Client: The target is a bacterial ADP-ribosylglycohydrolase family protein.

Target sequence: MGQQRKGMKEGGSEEIFFKKVLGCLAMVAVGDALGMPAHDMTPEEIRARFGGPLRAFHPPFKDSRVHAGMKAGQVTDDTGLTLSLAKAYTENGGKVTPLLVSRYITDWVEGATQAGLGTMIGMSTRQAVRAIQNGADPSKLCHQEKNPMIGATNGGAMKIAPVGLVHPGDMEAVVRDTITVCLPTHGTQTAIAAASAIAAGVSEALSPHAHVFSVIEAVLRGAQRGEREGGRIARRVPLPSVPERIKLAISIVLTSSSILETTRRLSEIVGTGLPAYESVPTAIGIFLACHGDPKKCVITGANIGNDTDTIASMAGALSGALKGFDHVPQEWFQTVEHVNGLNLKATAESLVMLSRRMG

Starting minibinder: MRNRERFERLMRGMLRRYKDIAEEDEDGEWPPMTDEDEKEFEREFEKLLDENGDLDYSELLDKALSLWFRFEMRLYRRNRR

Co-folded model of the target and the binder:
């Protein structure tokens, strides 16, 4: 930082920071809604059923396993749980514990189920919420699980952006809080590494000096720290290393000659499914391949196949935080807020006020 | 150097990625990479490979990416005035 860009204090600097926070939240929601109708499809099926690449909000088809009956522009648990975590932070003065987080997750899950949307909720979250409702300790529940895949899905990473938003530039706080947030439903070193990657990338993206490569570096270091610290505190599972798979995704992007080749190789080699070690490295690859452009990131994620809403949402989080609200397609933002009754500007304002008091 | 060709492909990809970003950059945020910049990175990268031939693939990849991040930061900062 230069000597006295202290105009950062008023107007200019705060506006840029606010636009980055809002850009992140906006692109989480936009990516979620854009990818929602393509969920569980191969890239080939997406092109066939939508008549080409998916580039606009669309209702899911009637045969959708988890999203049938939703509207074009409607968001999923990706956005819902992201906003619930933001609410946990802002309503509790920046303090989070596994118990506190579990209450906000449980409340959201109950509300979604009552609204007839329970099929969108993943098994790791659903199983953990049921156990917690029956008295399980959210900080210890992960150690009682025997199935390696329970708690190792991308459900931790998909909601994690608020951890990065409230801890700009603070890797230690990001990893600490990511572990806390993940313990109730995603208490594995795999999910924590993946979530730490996304949160660290968002945290770095908030810097006025951030760029695509500084975000990628923060993502990789966050994954490495999250794997190590998560493995010490949470349940260790015999699954692939998320930091290694992030390096694999980066290598694929760097050695591919077109976006078509890149997305094919990410899909075929890294994977696009629910496992955190597939979808999170792929989302990071998309972010790099698209040079951090929010619109390109979410379109690419929506068309890459399988867990498209979450992949687009995570690539959206990184790119929206990096480029800020001025780079968010305004028609898409307005549609997503209208269809879902969201006020993301108010949420962003609350998070900005909080992060300044914490830092 | 059983992995040397893979890492040299990676190095060329790193250089290409920067050039693509700079070409797309309508706002002048990314300074163009000069021929001398490119040769300097190539020299540093080849030196890294020569000095670390005993590392396994994952460890060498970490060092290569770290070198790339530092190089990109040096170029990016050059346009800060």
């Amino acid at each position: 930082m230069g000597q006295q860009r202290k105009g950062m204090k008023e107007g200019g600097s705060e506006e840029i920071f606010f636009k980055k926070v809002l850009g992140c939240l906006a692109m989480v929601a936009v990516g979620d809604a854009l990818g929602m109708p393509a969920h569980d499809m191969t890239p080939e099926e997406i092109r066939a059923r939508f008549g080409g690449p998916l580039r606009a909000f669309h209702p899911p088809f009637k045969d959708s396993r988890v999203h049938a009956g939703m509207k074009a522009g409607q968001v999923t648990d990706d956005t819902g749980l992201t906003l619930s975590l933001a609410k946990a932070y802002t309503e509790n003065g920046g303090k989070v514990t596994p118990l506190l987080v579990s209450r906000y997750i449980t409340d959201w899950v109950e509300g979604a189920t009552q609204a007839g949307l329970g099929t969108m909720i993943g098994m790791s979250t659903r199983q953990a919420v049921r156990a917690i409702q029956n008295g399980a300790d959210p900080s210890k529940l992960c150690h009682q699980e025997k199935n390696p895949m329970i708690g190792a899905t991308n459900g931790g990473a998909m909601k994690i952006a608020p951890v990065g938003l409230v801890h700009p530039g603070d890797m230690e706080a990001v990893v600490r809080d990511t572990i806390t947030v993940c313990l109730p439903t995603h208490g594995t070193q795999t999910a924590i590494a993946a979530a730490s990657a996304i949160a660290a990338g968002v945290s770095e993206a908030l810097s006025p000096h951030a760029h695509v490569f500084s975000v990628i570096e923060a993502v990789l270091r966050g994954a490495q720290r999250g794997e190590r610290e998560g493995g010490r505190i949470a349940r260790r599972v015999p699954l692939p290393s998320v930091p290694e798979r992030i390096k694999l995704a980066i290598s694929i992007v760097l050695t591919s000659s077109s976006i078509l080749e890149t997305t094919r190789r990410l899909s075929e080699i890294v994977g696009t499914g629910l496992p955190a070690y597939e979808s999170v490295p792929t989302a990071i690859g998309i972010f790099l391949a698209c040079h951090g452009d929010p619109k390109k990131c979410v379109i690419t994620g929506a068309n890459i196949g399988n867990d498209t809403d979450t992949i687009a949402s995570m690539a959206g989080a990184l790119s929206g935080a990096l480029k800020g609200f001025d780079h968010v397609p305004q028609e898409w933002f307005q549609t997503v807020e209208h269809v879902n009754g969201l006020n993301l500007k108010a949420t962003a304002e609350s998070l900005v006020m909080l992060s300044r008091r914490m830092g | 150097m059983r992995n040397r060709e893979r890492f040299e492909r990676l190095m060329r990809g790193m250089l290409r990625r920067y050039k693509d970003i700079a070409e797309e950059d309508e706002d002048g945020e990314w300074p163009p990479m000069t021929d001398e910049d490119e040769k300097e990175f190539e020299r540093e990268f080849e030196k890294l490979l020569d000095e670390n031939g005993d590392l396994d693939y994952s460890e060498l990849l970490d060092k290569a990416l770290s070198l790339w991040f530092r190089f990109e930061m040096r170029l990016y900062r050059r346009n800060r005035r």

Consultant: Every structure and binding outcome we discuss is a computed prediction, not a measurement.

Client: The first trial is Y57A/E72K. In the binder's third helix, Tyr57 grazes the target's Ser251 and Glu72 rests against its Phe213. Tell me what the pair does to affinity.

Consultant: It sharply lowers predicted affinity. Lys72 still meets Phe213, but Ala57 has no lasting contact, and the binder's Ser58, Asp62 and Ser66 lose hydrogen bonds to the target. The helix may sit less well, though neither mutation can be blamed alone.

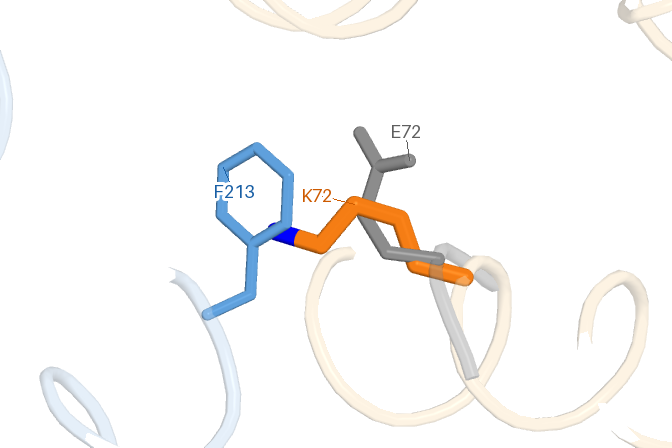
E72K beside the target's Phe213, with the old side chain gray, the new one orange and target residues blue. Dashes in these pictures mark polar contacts in a single prediction; some don't hold up in repeat predictions, and the text doesn't count them.

Client: Arg16, in the binder's first helix, brushes the target's Leu254 and Ser256. Is R16Y bad news for binding?

Consultant: Yes, very bad news in the prediction. Tyr16 finds no stable partner. The binder's Asp20 gains contact with the target's His291, but Arg17 stops packing there and Ser66 loses its hydrogen bond to the target's Arg221. The cost may come from unsettling other residues.

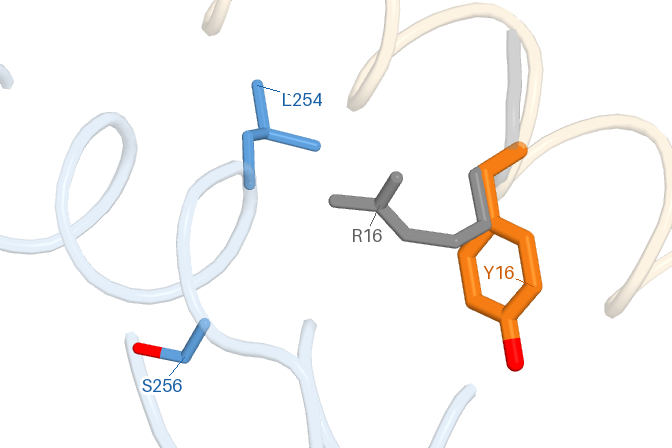
R16Y with the target's Leu254 and Ser256.

Client: The binder's Met14, also in the first helix, lies against the target's Leu254. Is M14T an upgrade?

Consultant: No, a large predicted downgrade. Thr14 hardly reaches Leu254, and the binder's Arg17, Glu24 and Trp30 lose contacts around the target's His291 and Phe213. A short, polar side chain probably cannot cover leucine as methionine does.

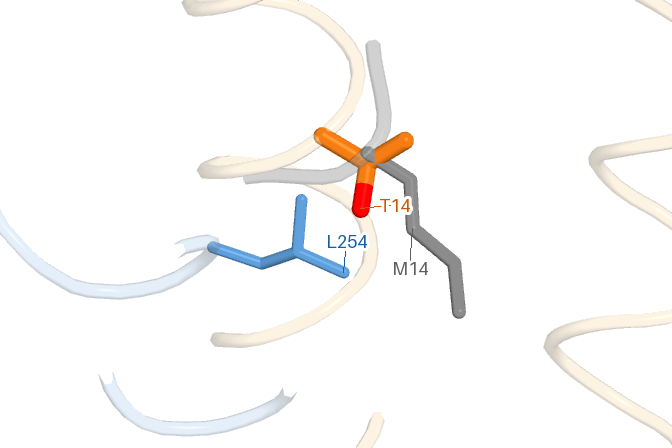
M14T with the target's Leu254.

Client: The binder's Leu10 nestles against the target's Ser251 and Leu254, and its Ser66 hydrogen-bonds to the target's Arg221. Would you keep L10Y/S66D or drop it?

Consultant: Drop it; modelled binding suffers badly. Tyr10 trades Leu254 for the target's Thr255, while Asp66 lands near the target's like-charged Glu217. The binder's Ser58 and Asp62 also lose hydrogen bonds. Poorer hydrophobic fit and repulsion could both contribute.

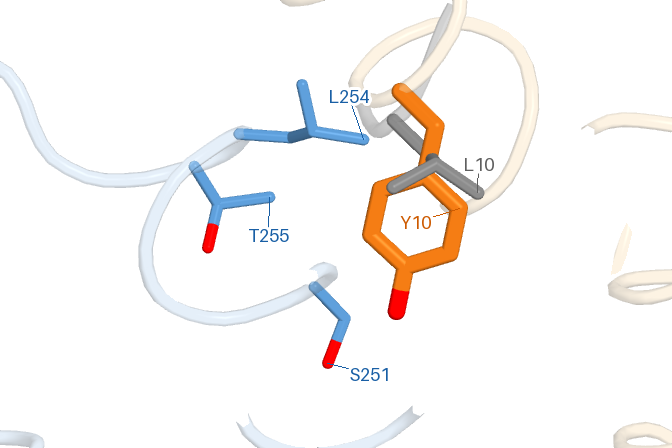
L10Y with the target's Ser251, Leu254 and Thr255.

Client: Tyr76, late in the binder's third helix, leans on the target's His211. If Y76M were the only difference from the parent, would binding remain the same?

Consultant: No, it is predicted to increase, so this becomes the parent. Met76 leans on the same histidine. A flexible chain may settle more comfortably there, but the contacts don't explain the gain.

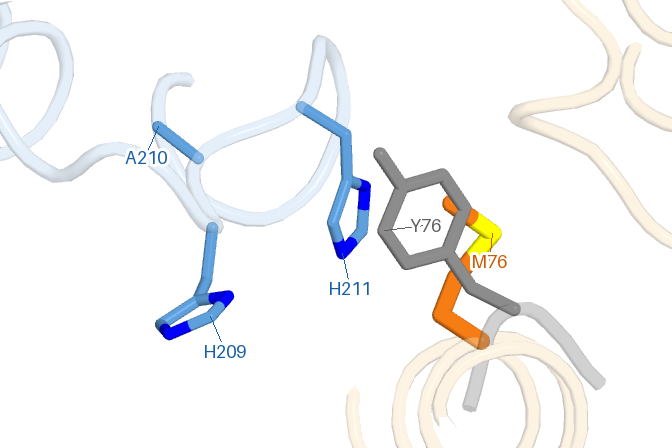
Y76M with the target's His209, Ala210 and His211.

Client: In that helix, Leu65 lies along the target's Lys247 and Met73 skims its His211. Tell me what L65Q/M73Y does to affinity.

Consultant: Expected affinity falls steeply. The binder has no reliable placement, so I can't describe new contacts. Glutamine may be too polar for the hydrocarbon stem of Lys247, or tyrosine too bulky near His211.

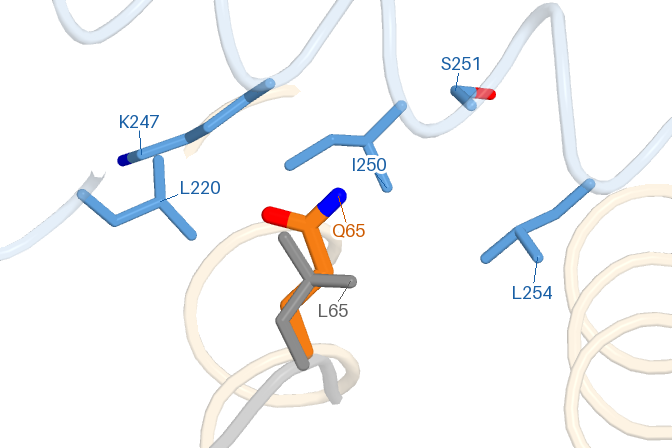
L65Q with the target's Leu220, Lys247, Ile250, Ser251 and Leu254.

Client: The binder's Arg9 just reaches the target's Thr255. Its Arg17 contacts the target's Phe213, Leu254 and His291, hydrogen-bonding to that histidine and the Val253 backbone. Is R9Y/R17L bad news?

Consultant: No, neither good nor bad in the prediction, and the parent stays. Tyr9 settles against Thr255, and Leu17 against Phe213 and the target's Leu288. The binder's Leu10 and Trp68 also gain packing, which may offset the lost hydrogen bonds.

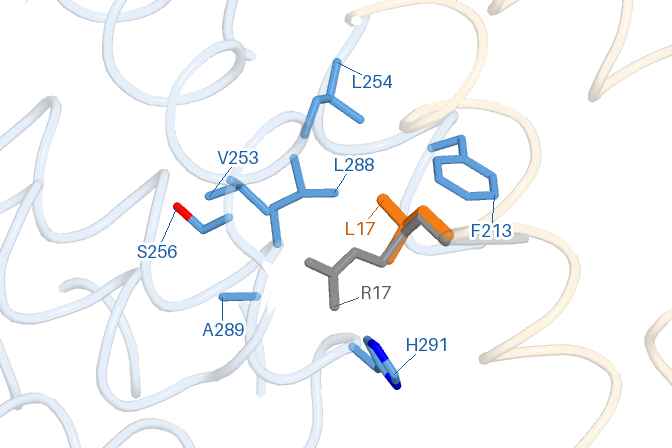
R17L with the target's Phe213, Val253, Leu254, Ser256, Leu288, Ala289 and His291.

Client: The parent's Met73 skims the target's His211, and its Met76 rests on it. Is M73E/M76Y an upgrade?

Consultant: Yes, a predicted upgrade, and the new parent. Glu73 hydrogen-bonds to His211, the restored Tyr76 lies against it, and the binder's Trp68 gains contact with the target's Leu254 and Leu288. Only M73E now differs from the start, which this design also beats. A carboxylate probably suits histidine better than a glancing methionine does.

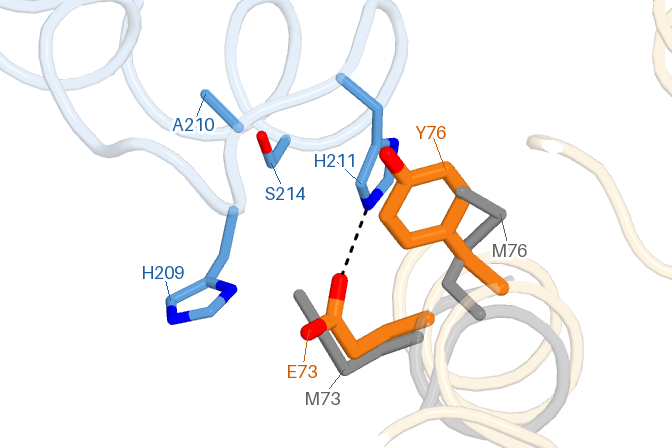
M73E/M76Y with the target's His209, Ala210, His211 and Ser214.

Client: Gly13, in the binder's first helix, makes faint contact with the target's Leu254. Keep G13V or drop it?

Consultant: Drop it; predicted binding is much weaker. Val13 meets the target's Thr255 and the binder shifts. Its Leu10 leaves the target's Ser251 and Leu254, and its Arg17 leaves Phe213 for other contacts. There seems to be no room for a branched side chain where this helix passes so close.

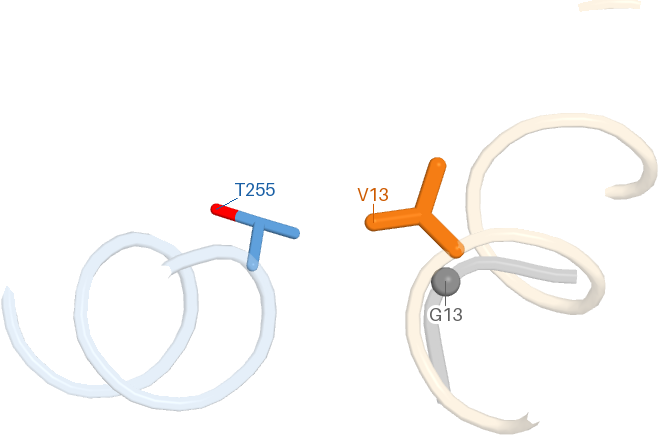
G13V with the target's Thr255, the old binder overlaid on the new pose.

Client: Further along that helix, Ile21 sits against the target's Phe213 and His291. With I21L as the only difference, would binding remain the same?

Consultant: Yes, about the same in the prediction, so the parent stays. Leu21 touches both rings too, suggesting that either hydrophobic shape serves.

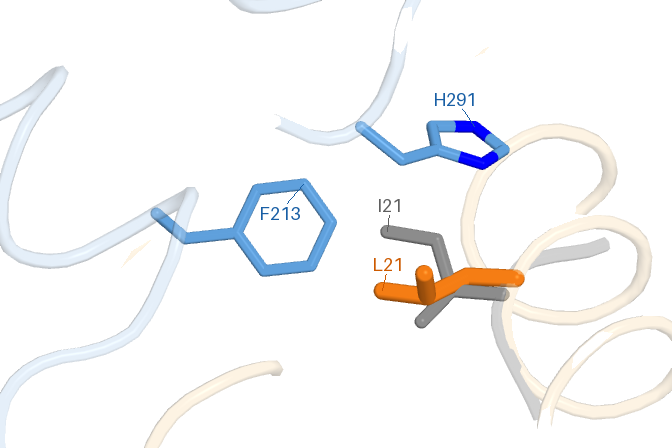
I21L with the target's Phe213 and His291.

Client: The binder's Leu10 contacts the target's Ser251 and Leu254, while its Asp20 brushes the target's His291. Tell me what L10I/D20A does to affinity.

Consultant: It greatly lowers computed affinity. Ile10 only grazes Ser251, Leu254 and Thr255, Ala20 stays marginal, and the binder's Trp68 loses the target's Leu288. Looser packing or the missing charge might matter; this trial can't separate them.

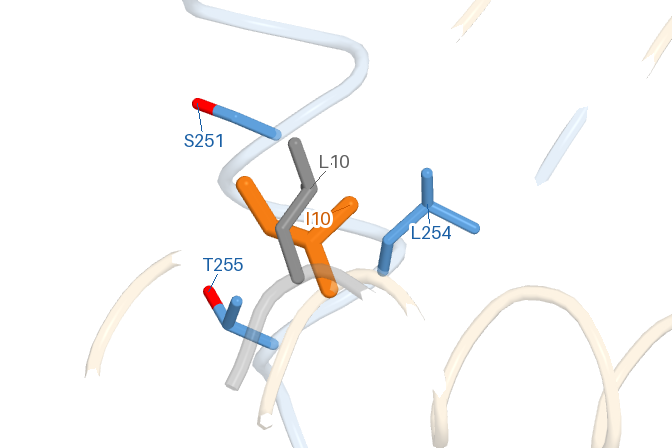
L10I with the target's Ser251, Leu254 and Thr255.

Client: Glu51, in the binder's second helix, has no lasting contact with the target. Is E51D bad news?

Consultant: No, neither good nor bad for predicted binding, and the parent stays. Asp51 keeps the charge and likewise sits clear of the target, which probably explains the indifference.

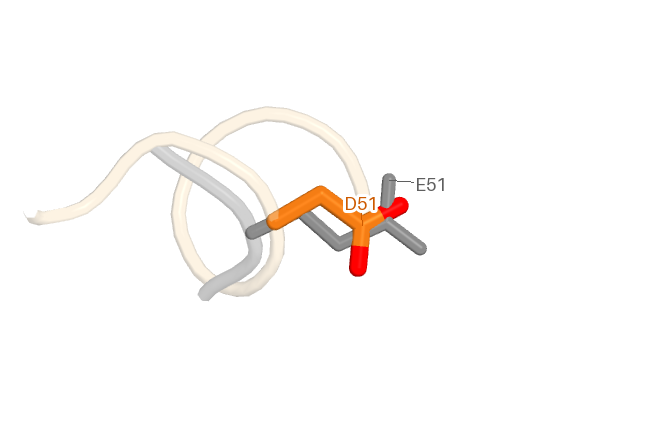
E51D, with no target residue near enough to draw.

Client: The binder's Leu10 rests on the target's Ser251 and Leu254, and its Glu72 on the target's Phe213. Is L10I/E72A an upgrade?

Consultant: No, more of a predicted sidegrade, so it isn't carried forward. Ile10 is again loose, and Ala72 still touches Phe213. The binder's Tyr18 and Phe69 gain contact with that ring as Arg17 loses it, and Glu24 forms a salt bridge with the target's Lys296. Since isoleucine is tolerated here, either D20A drove the earlier loss or E72A compensates now.

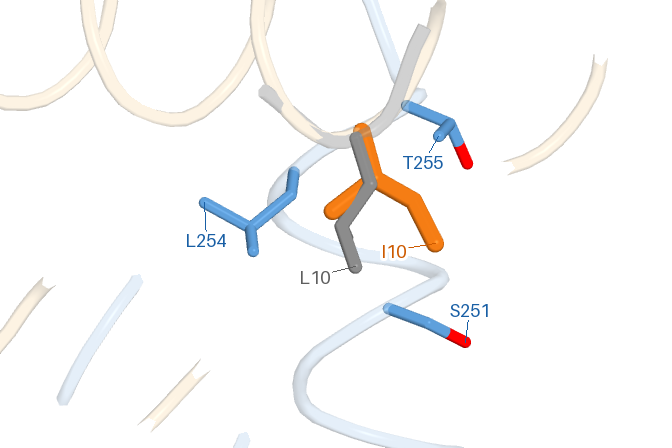
L10I with the target's Ser251, Leu254 and Thr255.

Client: Back to the binder's Ile21, against the target's Phe213 and His291. Would you keep I21N or drop it?

Consultant: Drop it; modelled binding suffers heavily. Asn21 hydrogen-bonds to His291 but leaves Phe213, and the binder's Arg17 and Glu24 lose their own hydrogen bonds to that histidine. Given that leucine is tolerated, hydrophobic cover for Phe213 seems worth more here than a competing polar group.

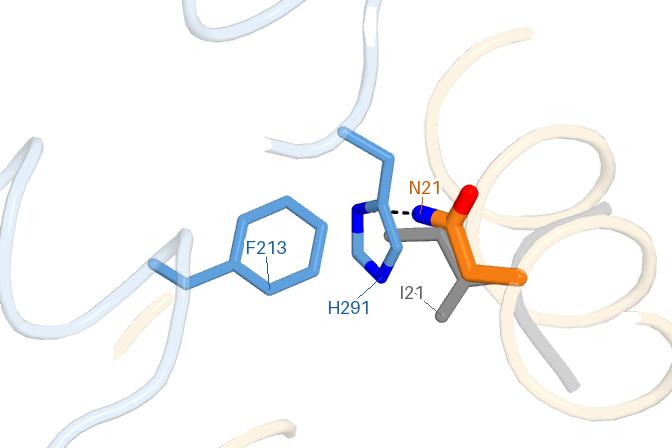
I21N with the target's Phe213 and His291.

Client: Trp68, in the binder's third helix, spans the target's Phe213, Leu254 and Leu288. With W68G as the only difference, would binding remain the same?

Consultant: No, it is predicted to decrease greatly. Gly68 makes no lasting contact. Removing the indole likely leaves a gap over this hydrophobic patch, and glycine may also weaken the helix.

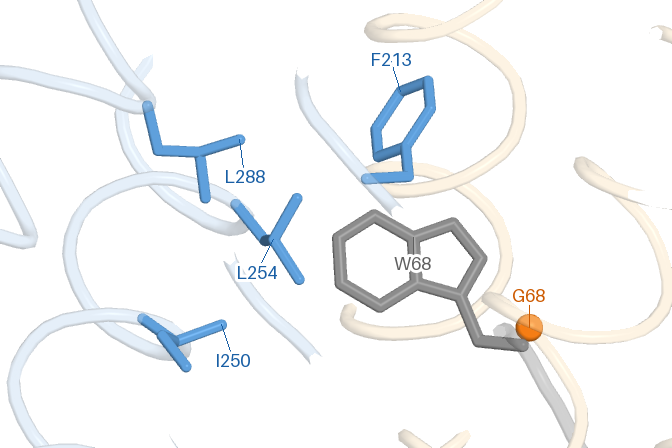
W68G with the target's Phe213, Ile250, Leu254 and Leu288.

Client: Which design is best overall?

Consultant: The starting binder with M73E alone, which has a confidently modelled interface and better predicted binding than the start.

Its sequence: MRNRERFERLMRGMLRRYKDIAEEDEDGEWPPMTDEDEKEFEREFEKLLDENGDLDYSELLDKALSLWFRFEERLYRRNRR

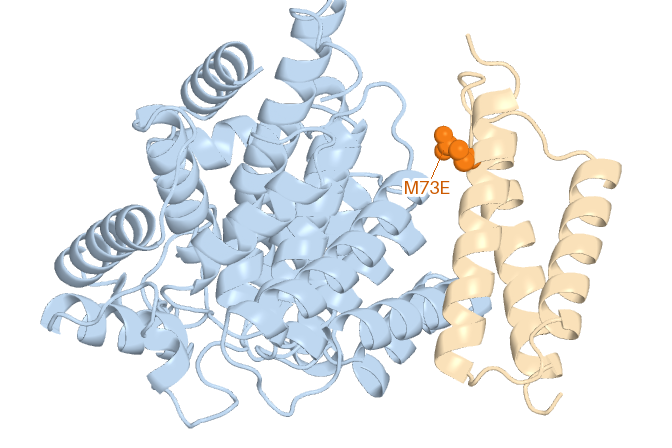
The whole final complex, with the target pale blue, the binder pale orange and the side chain that differs from the start as orange spheres.

Client: What does this target want from a binder?

Consultant: The predictions favor hydrophobic cover for the target's Phe213, Leu254 and Leu288. On the binder, that means a large aromatic like Trp68, a long nonpolar chain like Met14, isoleucine or leucine at 21, and probably leucine at 10.

Around that core, they favor a hydrogen-bond partner for the target's His211, supplied by the binder's Glu73, with Tyr76 alongside. The binder's Arg17 and Glu24 engage the target's His291, although Leu17 is tolerated together with Tyr9. The binder's Ser58, Leu61, Asp62 and Leu65 hold the target's Lys247 through hydrogen bonds, a salt bridge and packing, though none is tested alone.

They disfavor branched bulk at binder position 13, tyrosine at 16, short polar residues at 14 or 21, and removing the ring at 68. Less certainly, because the evidence comes from paired mutations, they argue against glutamine at 65 and an acid at 66, near the target's Glu217.